# Side chain swaps in an antibody against Death on curing protein

The starting design is an antibody Fv, modelled against a mostly helical patch of the Death on curing protein from Stappia. Its heavy chain (HC) and light chain (LC) both touch the target.

Starting design: VH: QVELVQSGAEVKKPGESLKISCKGSGYTFTDFDIGWVRQAPGKGLEWMGEINPGDGSTEYSPSFQGQVTISADKSISTAYLQWSSLKASDTAMYYCARIGPYFSLFDYWGQGTLVTVSS VL: DIALTQPASVSGSPGQSITISCTGTSSDVLKYDDLSWYQQHPGKAPKLMIYEVSERVSGVSNRFSGSKSGNTASLTISGLQAEDEADYYCSSYDFSRKIAVFGGGTKLTVL

Target: MAEPFWLTVADIDLIVRKVGINYPGHFIEAYPQKRNDLEAAVHRPWHKCMYGGEQDLTVLAADYIYAIGKAHAFSDGNKRVAFLAAKAFLELNYLRLTEPEEGFFAQPIKDLMANEIDTARLAALLAANVAWIDDDEH

In silico complex, binder last:
């Protein structure tokens, strides 16, 4: 029904800066030659929604994880940036993602990058761990 | 309900000027670029160029740079393709198409404007 | 600088499968999965069918499928029907020049 709010490449840049602040000792550099790869990745979920008819926010979030992780636009932390992007996308759309335990999504995301599971499987795991955010809190 | 409606067919002589139009409706006109595509009789599609109606910026195919002018009037949701001096080789069907915000996907097309240039 | 090459024509009988190829001039043409396919019936405007190499626009029949190998994309139409007779164009984005590129088009005849 309503169109989701979408991430921009600038939002990804902000996430990378915050990772450096919140996880000291973790060095992340953006590869300039990969900028187009990152832009392509960030826009794939929009296409899936608007041209493909996908409206499930957790499926779109899983698509963010796959696309950003595969773009390999940073020297390190690509899977973590991808996960944080999906979390930010869900929160922008009033869904709070809560891990049952720290690092719960690390192995599923590794499996997705290795194509051992698909985005539908990851979306199911995300869906089991989201809750709606009260409009007054947002 | 996105719709692009183009101006009617034109019959012209070499050397005459021409401005054809493409009016968009059913969406926020300034959120999407408008592209122009030529199709000569019996030939394929050729991208001519595009315009961002929000800021008026344009991109042209090298083959059409200096040959045509692309413009828009966002107050009436209309894009234009314009020649100062038509040639017989400009005889073609001209389409406008809405370009998705990412990677030149032509998602909605006008019905086309047939331009015939003959002595 | 990219160019897209398609065969001029292909043909098939009702019920058969056919494949239309689209080959880029360099190994980087399909790097970003930005290739799309358009169908154009005579006298009509083109219609976007496939985006991102293999993704169908909502409402497009699953008889239409897209794929790639190296710098060649393919459109496959299975269960060929008379209404599939049309011209088919591939298109890609040239990120370095920020322009769209169309293939030369392929006329599909259903015999």
């Amino acid at each position: 029904m309503a169109e989701p709010f979408w991430l921009t490449v600038a939002d990804i840049d902000l996430i990378v800066r915050k990772v450096g602040i919140n996880y000291p000792g973790h060095f992340i550099e953006a590869y300039p030659q990969k900028r187009n790869d990152l832009e392509a990745a960030v826009h794939r979920p929009w296409h899936k929604c608007m041209y493909g008819g996908e409206q499930d926010l957790t499926v779109l979030a899983a698509d963010y994880i796959y696309a950003i992780g595969k773009a390999h636009a940073f020297s390190d932390g690509n899977k973590r940036v991808a996960f944080l992007a999906a979390k930010a996308f869900l929160e922008l759309n009033y869904l709070r993602l809560t891990e049952p335990e720290e690092g719960f999504f690390a192995q599923p995301i590794k499996d997705l990058m290795a194509n051992e599971i698909d985005t539908a499987r990851l979306a199911a795991l995300l869906a089991a761990n989201v809750a709606w955010i009260d409009d007054d809190e947002h | 309900q996105v719709e692009l409606v183009q101006s009617g067919a034109e019959v012209k002589k070499p050397g005459e000027s021409l401005k054809i139009s493409c009016k968009g409706s059913g969406y926020t006109f300034t959120d999407f670029d408008i592209g122009w595509v030529r199709q000569a009789p019996g030939k394929g599609l050729e991208w001519m160029g595009e315009i961002n109606p929000g800021d008026g910026s344009t991109e042209y195919s090298p083959s059409f740079q200096g040959q045509v002018t692309i413009s828009a009037d966002k107050s009436i949701s209309t894009a234009y393709l314009q020649w100062s001096s038509l040639k017989a080789s400009d005889t073609a069907m001209y389409y406008c198409a809405r370009i998705g915000p990412y990677f030149s996907l032509f998602d909605y097309w006008g019905q086309g404007t047939l331009v015939t240039v003959s002595s | 600088d990219i160019a897209l090459t398609q065969p001029a024509s292909v043909s098939g009988s009702p019920g058969q499968s056919i494949t239309i190829s689209c080959t880029g001039t360099s190994s980087d043409v399909l790097k970003y999965d930005d290739l799309s396919w358009y169908q154009q019936h005579p006298g009509k405007a083109p219609k976007l069918m496939i985006y991102e190499v293999s993704e169908r626009v909502s409402g497009v029949s699953n008889r239409f499928s897209g794929s790639k190998s190296g710098n060649t994309a393919s459109l496959t139409i299975s269960g060929l029907q008379a209404e599939d007779e049309a011209d088919y164009y591939c298109s890609s984005y040239d990120f370095s020049r920020k322009i769209a590129v169309f293939g030369g088009g392929t006329k599909l005849t259903v015999l």

Residues are numbered sequentially along each chain, not by an antibody scheme. The HC, mainly through CDR-H3, covers target A40, H43, W46, H47 and Y51. The LC reaches from target N36 and D37, past R44 and H47, to Y51 and G52.

Every structure and binding change here is a computed prediction, not a lab measurement. Each variant is made from, and compared with, the best design so far, called the parent.

## 1. HC Y102→Q

What does HC Y102→Q do to the strength of the complex?

It is predicted to weaken it. In the parent, this CDR-H3 tyrosine rests against target H43, W46 and H47. The variant cannot be placed reliably, but glutamine probably lacks the broad, flat face that suits this cluster of rings.

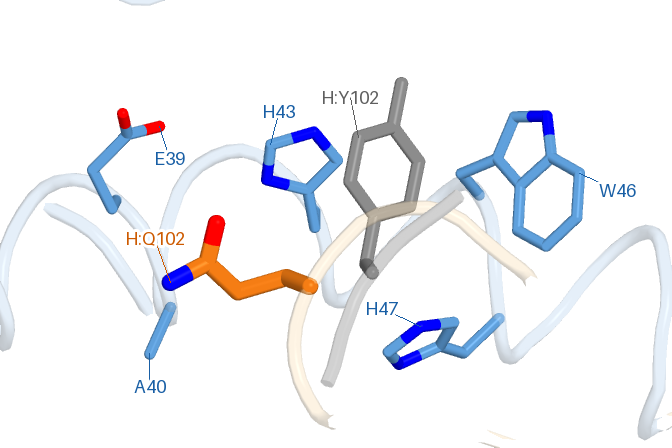
HC Y102→Q, with the old side chain in gray, the new one in orange, and target residues including H43, W46 and H47 in blue. Throughout, dashed lines are the polar contacts of just the one model drawn; the discussion ignores those that don't recur across predictions.

## 2. LC F95→L

Is the interaction with the target likely to be reinforced by LC F95→L?

No, it is expected to be undermined. The CDR-L3 phenylalanine lies against target N36, and where leucine would sit is uncertain. Both are hydrophobic, so the loss suggests that the ring's shape or reach matters beside the asparagine.

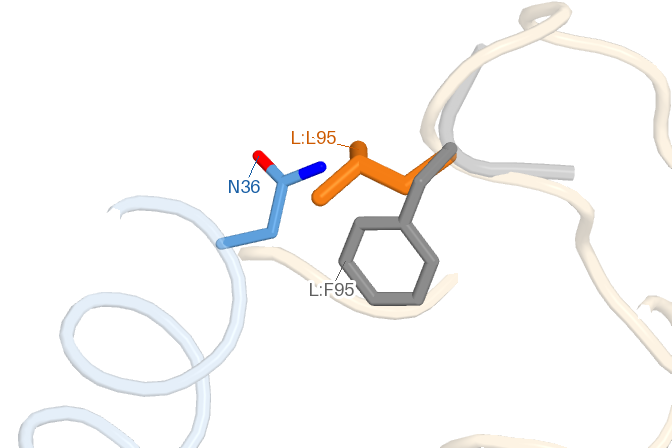
LC F95→L beside target N36.

## 3. HC D33→F and F103→M

Do HC D33→F and F103→M together weaken or strengthen the binder's grip?

They weaken the predicted grip. HC D33, in CDR-H1, has no lasting contact with the target, while HC F103, in CDR-H3, covers target A40. Methionine may cover that small side chain less well, but the variant has no dependable placement and neither swap can be blamed alone.

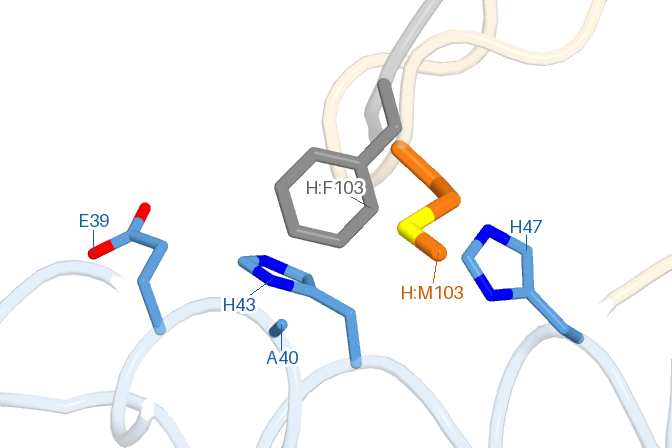
HC F103→M with target E39, A40, H43 and H47.

## 4. LC Y51→F and R56→Q

How is binding expected to compare with the parent's after LC Y51→F and R56→Q?

It is predicted to be impaired. LC Y51, a framework residue, leans on target H47 and Y51 and hydrogen-bonds to the H47 backbone. LC R56, in CDR-L2, only grazes target Y51 and G52. The swaps remove a hydroxyl and a positive charge, and with the variant's position unresolved, either could be responsible.

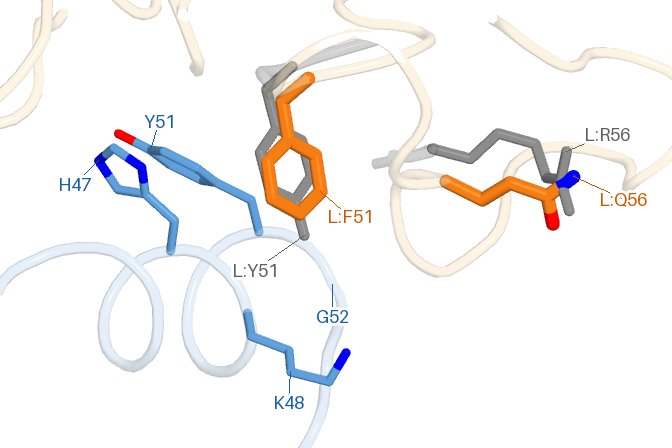
LC Y51→F and R56→Q with target H47, K48, Y51 and G52.

## 5. LC Y51→W and R56→V

Does the variant with LC Y51→W and R56→V bind more tightly than the parent?

No, it is predicted to bind less tightly. Tryptophan may be too bulky for the tyrosine's place against target H47 and Y51, or the branched valine may disturb CDR-L2. No reliable structure emerges to separate these possibilities.

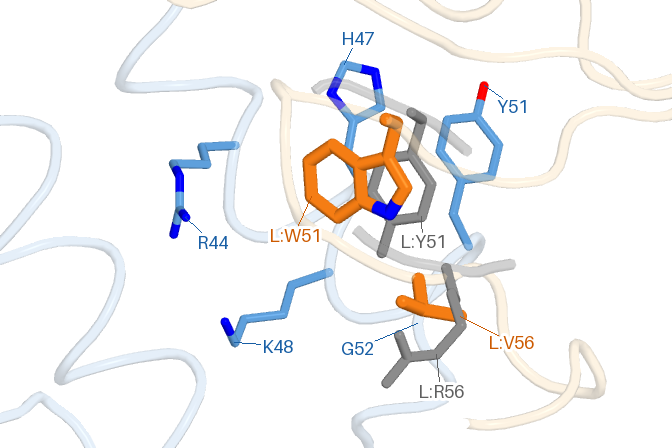
LC Y51→W and R56→V with target R44, H47, K48, Y51 and G52.

## 6. HC D107→E

How is binding affected by HC D107→E?

Negatively, according to the prediction. This CDR-H3 aspartate touches target Y51 and hydrogen-bonds to it. Glutamate keeps the charge but adds a carbon, so although its contacts are unknown, the result suggests that the distance to the acid group matters.

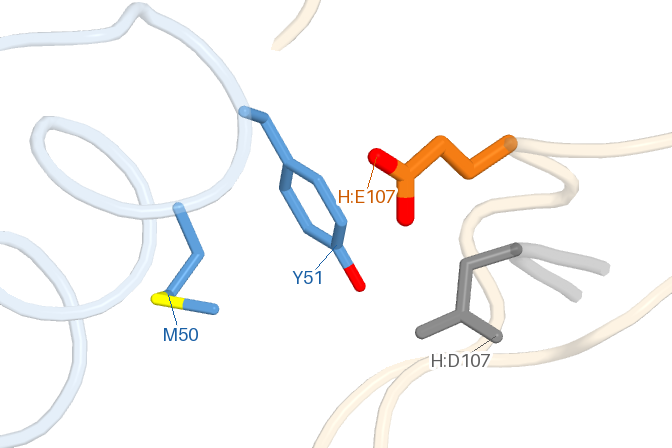
HC D107→E near target M50 and Y51.

## 7. HC P101→Y

What happens to the strength of the complex with HC P101→Y?

The computed strength falls. The proline sits against target W46 and restricts the CDR-H3 backbone. The variant settles into no clear position; tyrosine may loosen the loop or crowd a spot that suits a compact ring.

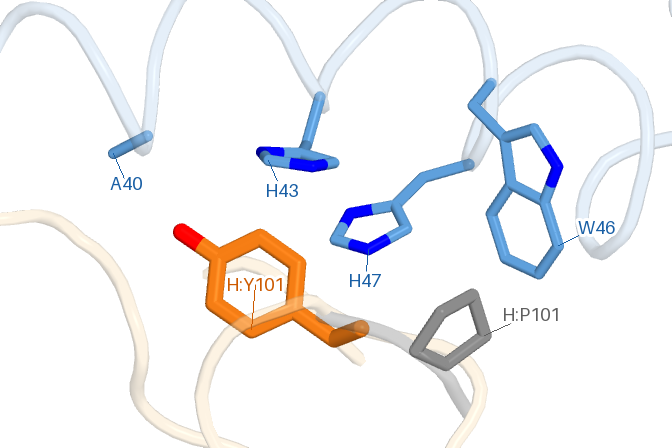
HC P101→Y with target A40, H43, W46 and H47.

## 8. HC F103→E

Is HC F103→E likely to reinforce the interaction?

No, it is predicted to undermine it. The parent's phenylalanine covers target A40, whose methyl group offers nothing to a charge, and neighbouring target E39 could repel glutamate. The new contacts are uncertain, but a preference for a nonpolar ring would also fit the loss in variant 3, which has methionine here.

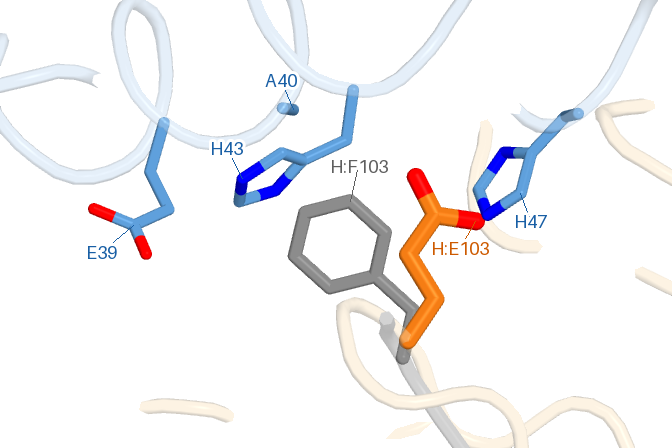
HC F103→E with target E39, A40, H43 and H47.

## 9. LC E52→K

Does LC E52→K weaken or strengthen the hold on the target?

It weakens the modelled hold. This CDR-L2 glutamate forms a salt bridge with target R44 and a hydrogen bond to target H47. The variant cannot be positioned with confidence, plausibly because lysine brings a positive charge up to the arginine.

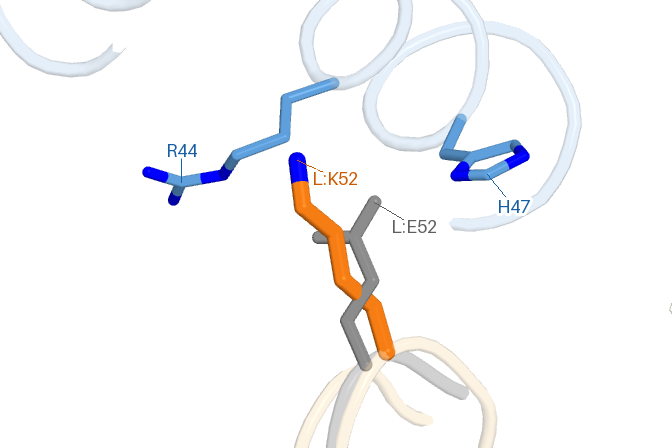
LC E52→K, overlaid on the parent's pose, with target R44 and H47.

## 10. HC G100→M

What is the expected outcome of HC G100→M relative to the parent?

Binding is expected to suffer. The glycine only brushes target Y51, and the methionine's placement is unclear, so contacts do not explain the loss. CDR-H3 may need glycine's small size or backbone freedom here.

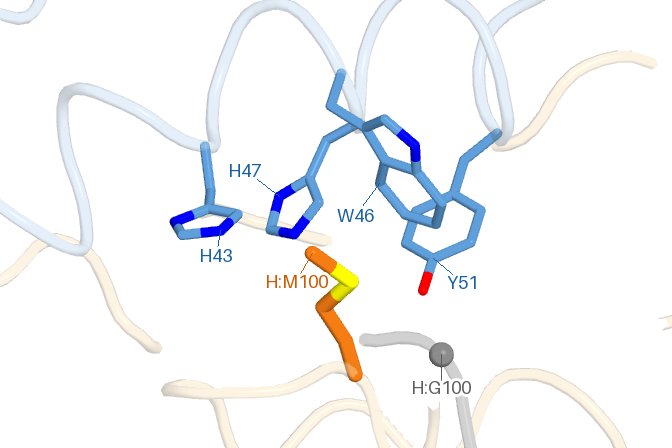
HC G100→M with target H43, W46, H47 and Y51.

## 11. LC Y32→S

Does the LC Y32→S variant hold the target more tightly than the parent does?

No, less tightly in the prediction. The CDR-L1 tyrosine lies across target N36 and D37. The variant yields no trustworthy arrangement, but serine is probably too short to cover that surface. The starting design remains the parent.

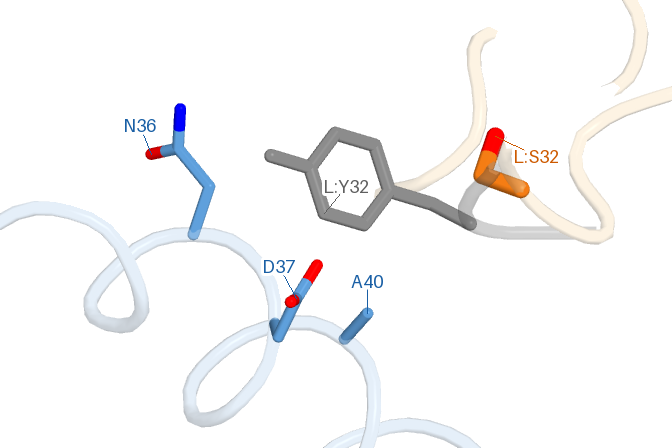
LC Y32→S with target N36, D37 and A40.

## 12. LC K31→R

How does LC K31→R affect binding?

Positively, according to the prediction. The CDR-L1 lysine hardly reaches target D37, whereas arginine forms a salt bridge with it and hydrogen-bonds to the backbone of target Q33. Its longer reach and forked, hydrogen-donating tip apparently outweigh the like charge of nearby target K34. This variant becomes the parent.

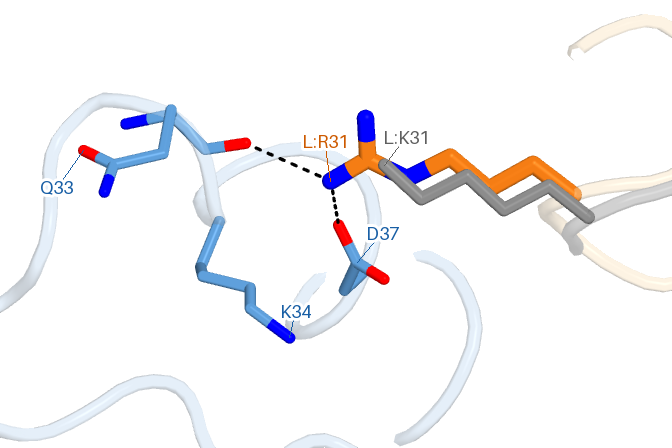
LC K31→R with target Q33, K34 and D37.

## 13. LC R31→N and V57→P

What do LC R31→N and V57→P do to the strength of the complex?

They are predicted to weaken it greatly. Asparagine is short and neutral, so it cannot reproduce arginine's salt bridge to target D37. LC V57 only skims target Y51, but proline could reshape CDR-L2 next to LC S58, which shares a backbone hydrogen bond with that tyrosine. The variant's position is uncertain, and either swap may contribute.

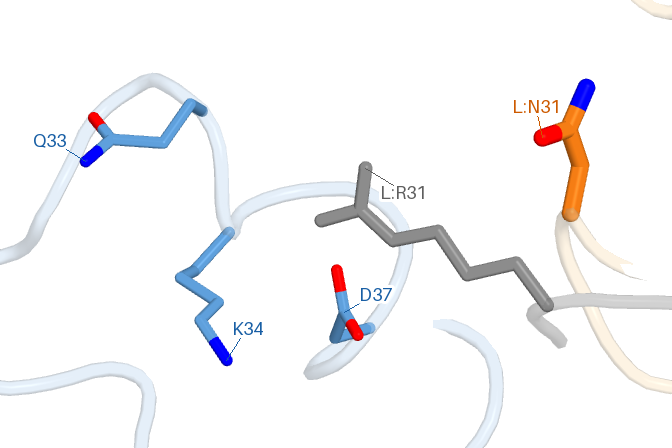
LC R31→N, overlaid on the parent's pose, with target Q33, K34 and D37.

## 14. LC R31→P

Is the interaction likely to be reinforced by LC R31→P?

No, it is expected to be severely undermined. No dependable structure results, but proline has neither the charge for target D37 nor a hydrogen donor for the backbone of target Q33, and it may also bend CDR-L1. The parent keeps its arginine.

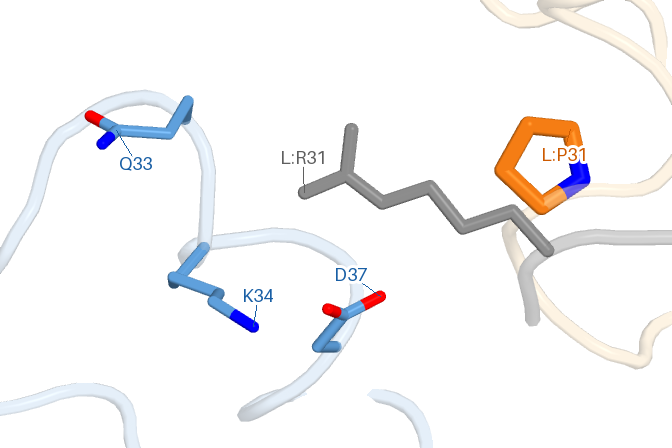
LC R31→P with target Q33, K34 and D37.

## 15. LC D34→F

Does LC D34→F loosen or tighten the binder's grip?

It tightens the predicted grip by a large margin. The CDR-L1 aspartate makes no consistent contact, while phenylalanine settles against target A40 and H47. HC F103 also gains contact with target H43. The ring probably fills unused space with a surface suited to alanine's methyl group and histidine's ring. This variant, which retains LC R31, becomes the parent.

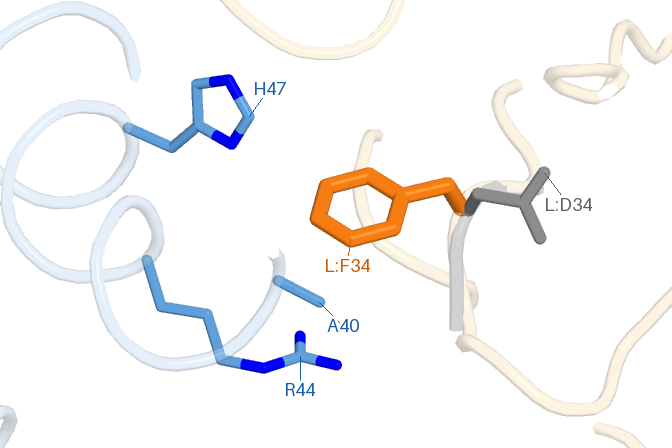
LC D34→F with target A40, R44 and H47.

## 16. HC L105→I and LC Y32→S

How should binding compare with the parent's after HC L105→I and LC Y32→S?

It is predicted to be far poorer. In CDR-H3, isoleucine meets target H47 and Y51 as leucine does. Serine, however, loses the tyrosine's packing against target N36 and D37, along with a hydrogen bond from its backbone to target R44. HC F103 also loses touch with target H43. These losses and variant 11 point toward the serine, though the isoleucine is not tested alone.

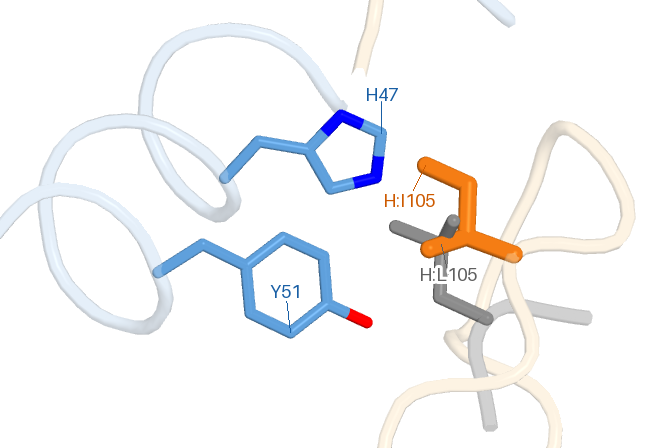
HC L105→I with target H47 and Y51.

## 17. LC Y51→F and E52→S

Does the variant with LC Y51→F and E52→S bind more tightly than the parent?

Yes, it is predicted to bind more tightly, and both swaps are kept. In this parent, LC Y51 touches target H47 and Y51 and hydrogen-bonds to the backbone of target G52. Phenylalanine gives up that bond but extends its packing to target K48 and G52. Serine drops the glutamate's salt bridge to target R44 and hydrogen bond to target H47, and scarcely touches either.

Meanwhile, LC E55 gains salt bridges with target R44 and K48, and HC Y102 gains packing against target H47. The smaller side chains may let the interface resettle so that another glutamate takes over. Neither swap earns the credit alone, and LC Y51→F also appears in the poorer variant 4, with a different partner and parent.

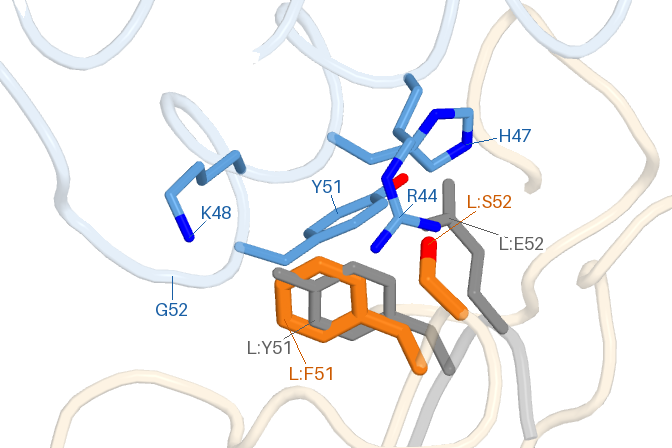
LC Y51→F and E52→S with target R44, H47, K48, Y51 and G52.

## The best design

Variant 17 is the best overall, carrying LC K31→R, D34→F, Y51→F and E52→S with an unchanged HC. Its predicted binding is far better than the starting design's, and its interface is modelled with moderate confidence.

Final design: VH: QVELVQSGAEVKKPGESLKISCKGSGYTFTDFDIGWVRQAPGKGLEWMGEINPGDGSTEYSPSFQGQVTISADKSISTAYLQWSSLKASDTAMYYCARIGPYFSLFDYWGQGTLVTVSS VL: DIALTQPASVSGSPGQSITISCTGTSSDVLRYDFLSWYQQHPGKAPKLMIFSVSERVSGVSNRFSGSKSGNTASLTISGLQAEDEADYYCSSYDFSRKIAVFGGGTKLTVL

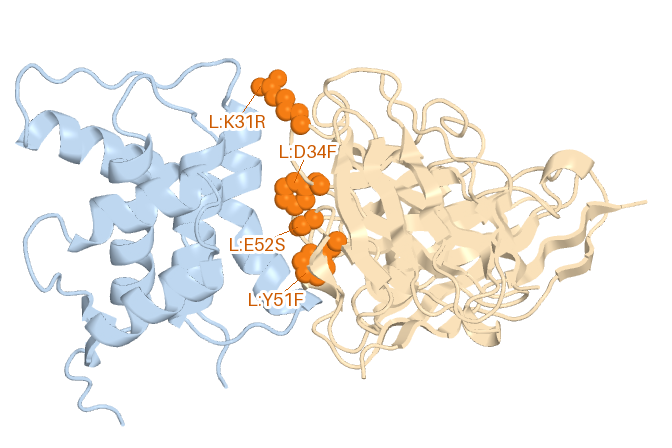
The whole final complex, with the target in pale blue, the binder in pale orange and side chains that differ from the start as orange spheres.

## What this target wants from a binder

The predictions favor rings and other nonpolar side chains along the target helix from A40 to Y51. HC P101 meets target W46, HC Y102 spans target H43, W46 and H47, and HC F103 and LC F34 cover target A40. HC L105 and LC F51 lie against target H47 and Y51. At one end of the site, aromatic LC Y32 and F95 are favored against target N36.

They also favor polar groups of matching charge and reach: arginine at LC 31 for target D37 and the Q33 backbone, aspartate at HC 107 for target Y51, and a CDR-L2 acid facing target R44. In the final design that acid is LC E55, which also reaches target K48.

The predictions argue against giving up the aromatic rings at HC 102, HC 103, LC 32 or LC 95, enlarging HC G100, P101 or D107, placing a positive charge at LC 52, or putting proline at LC 31.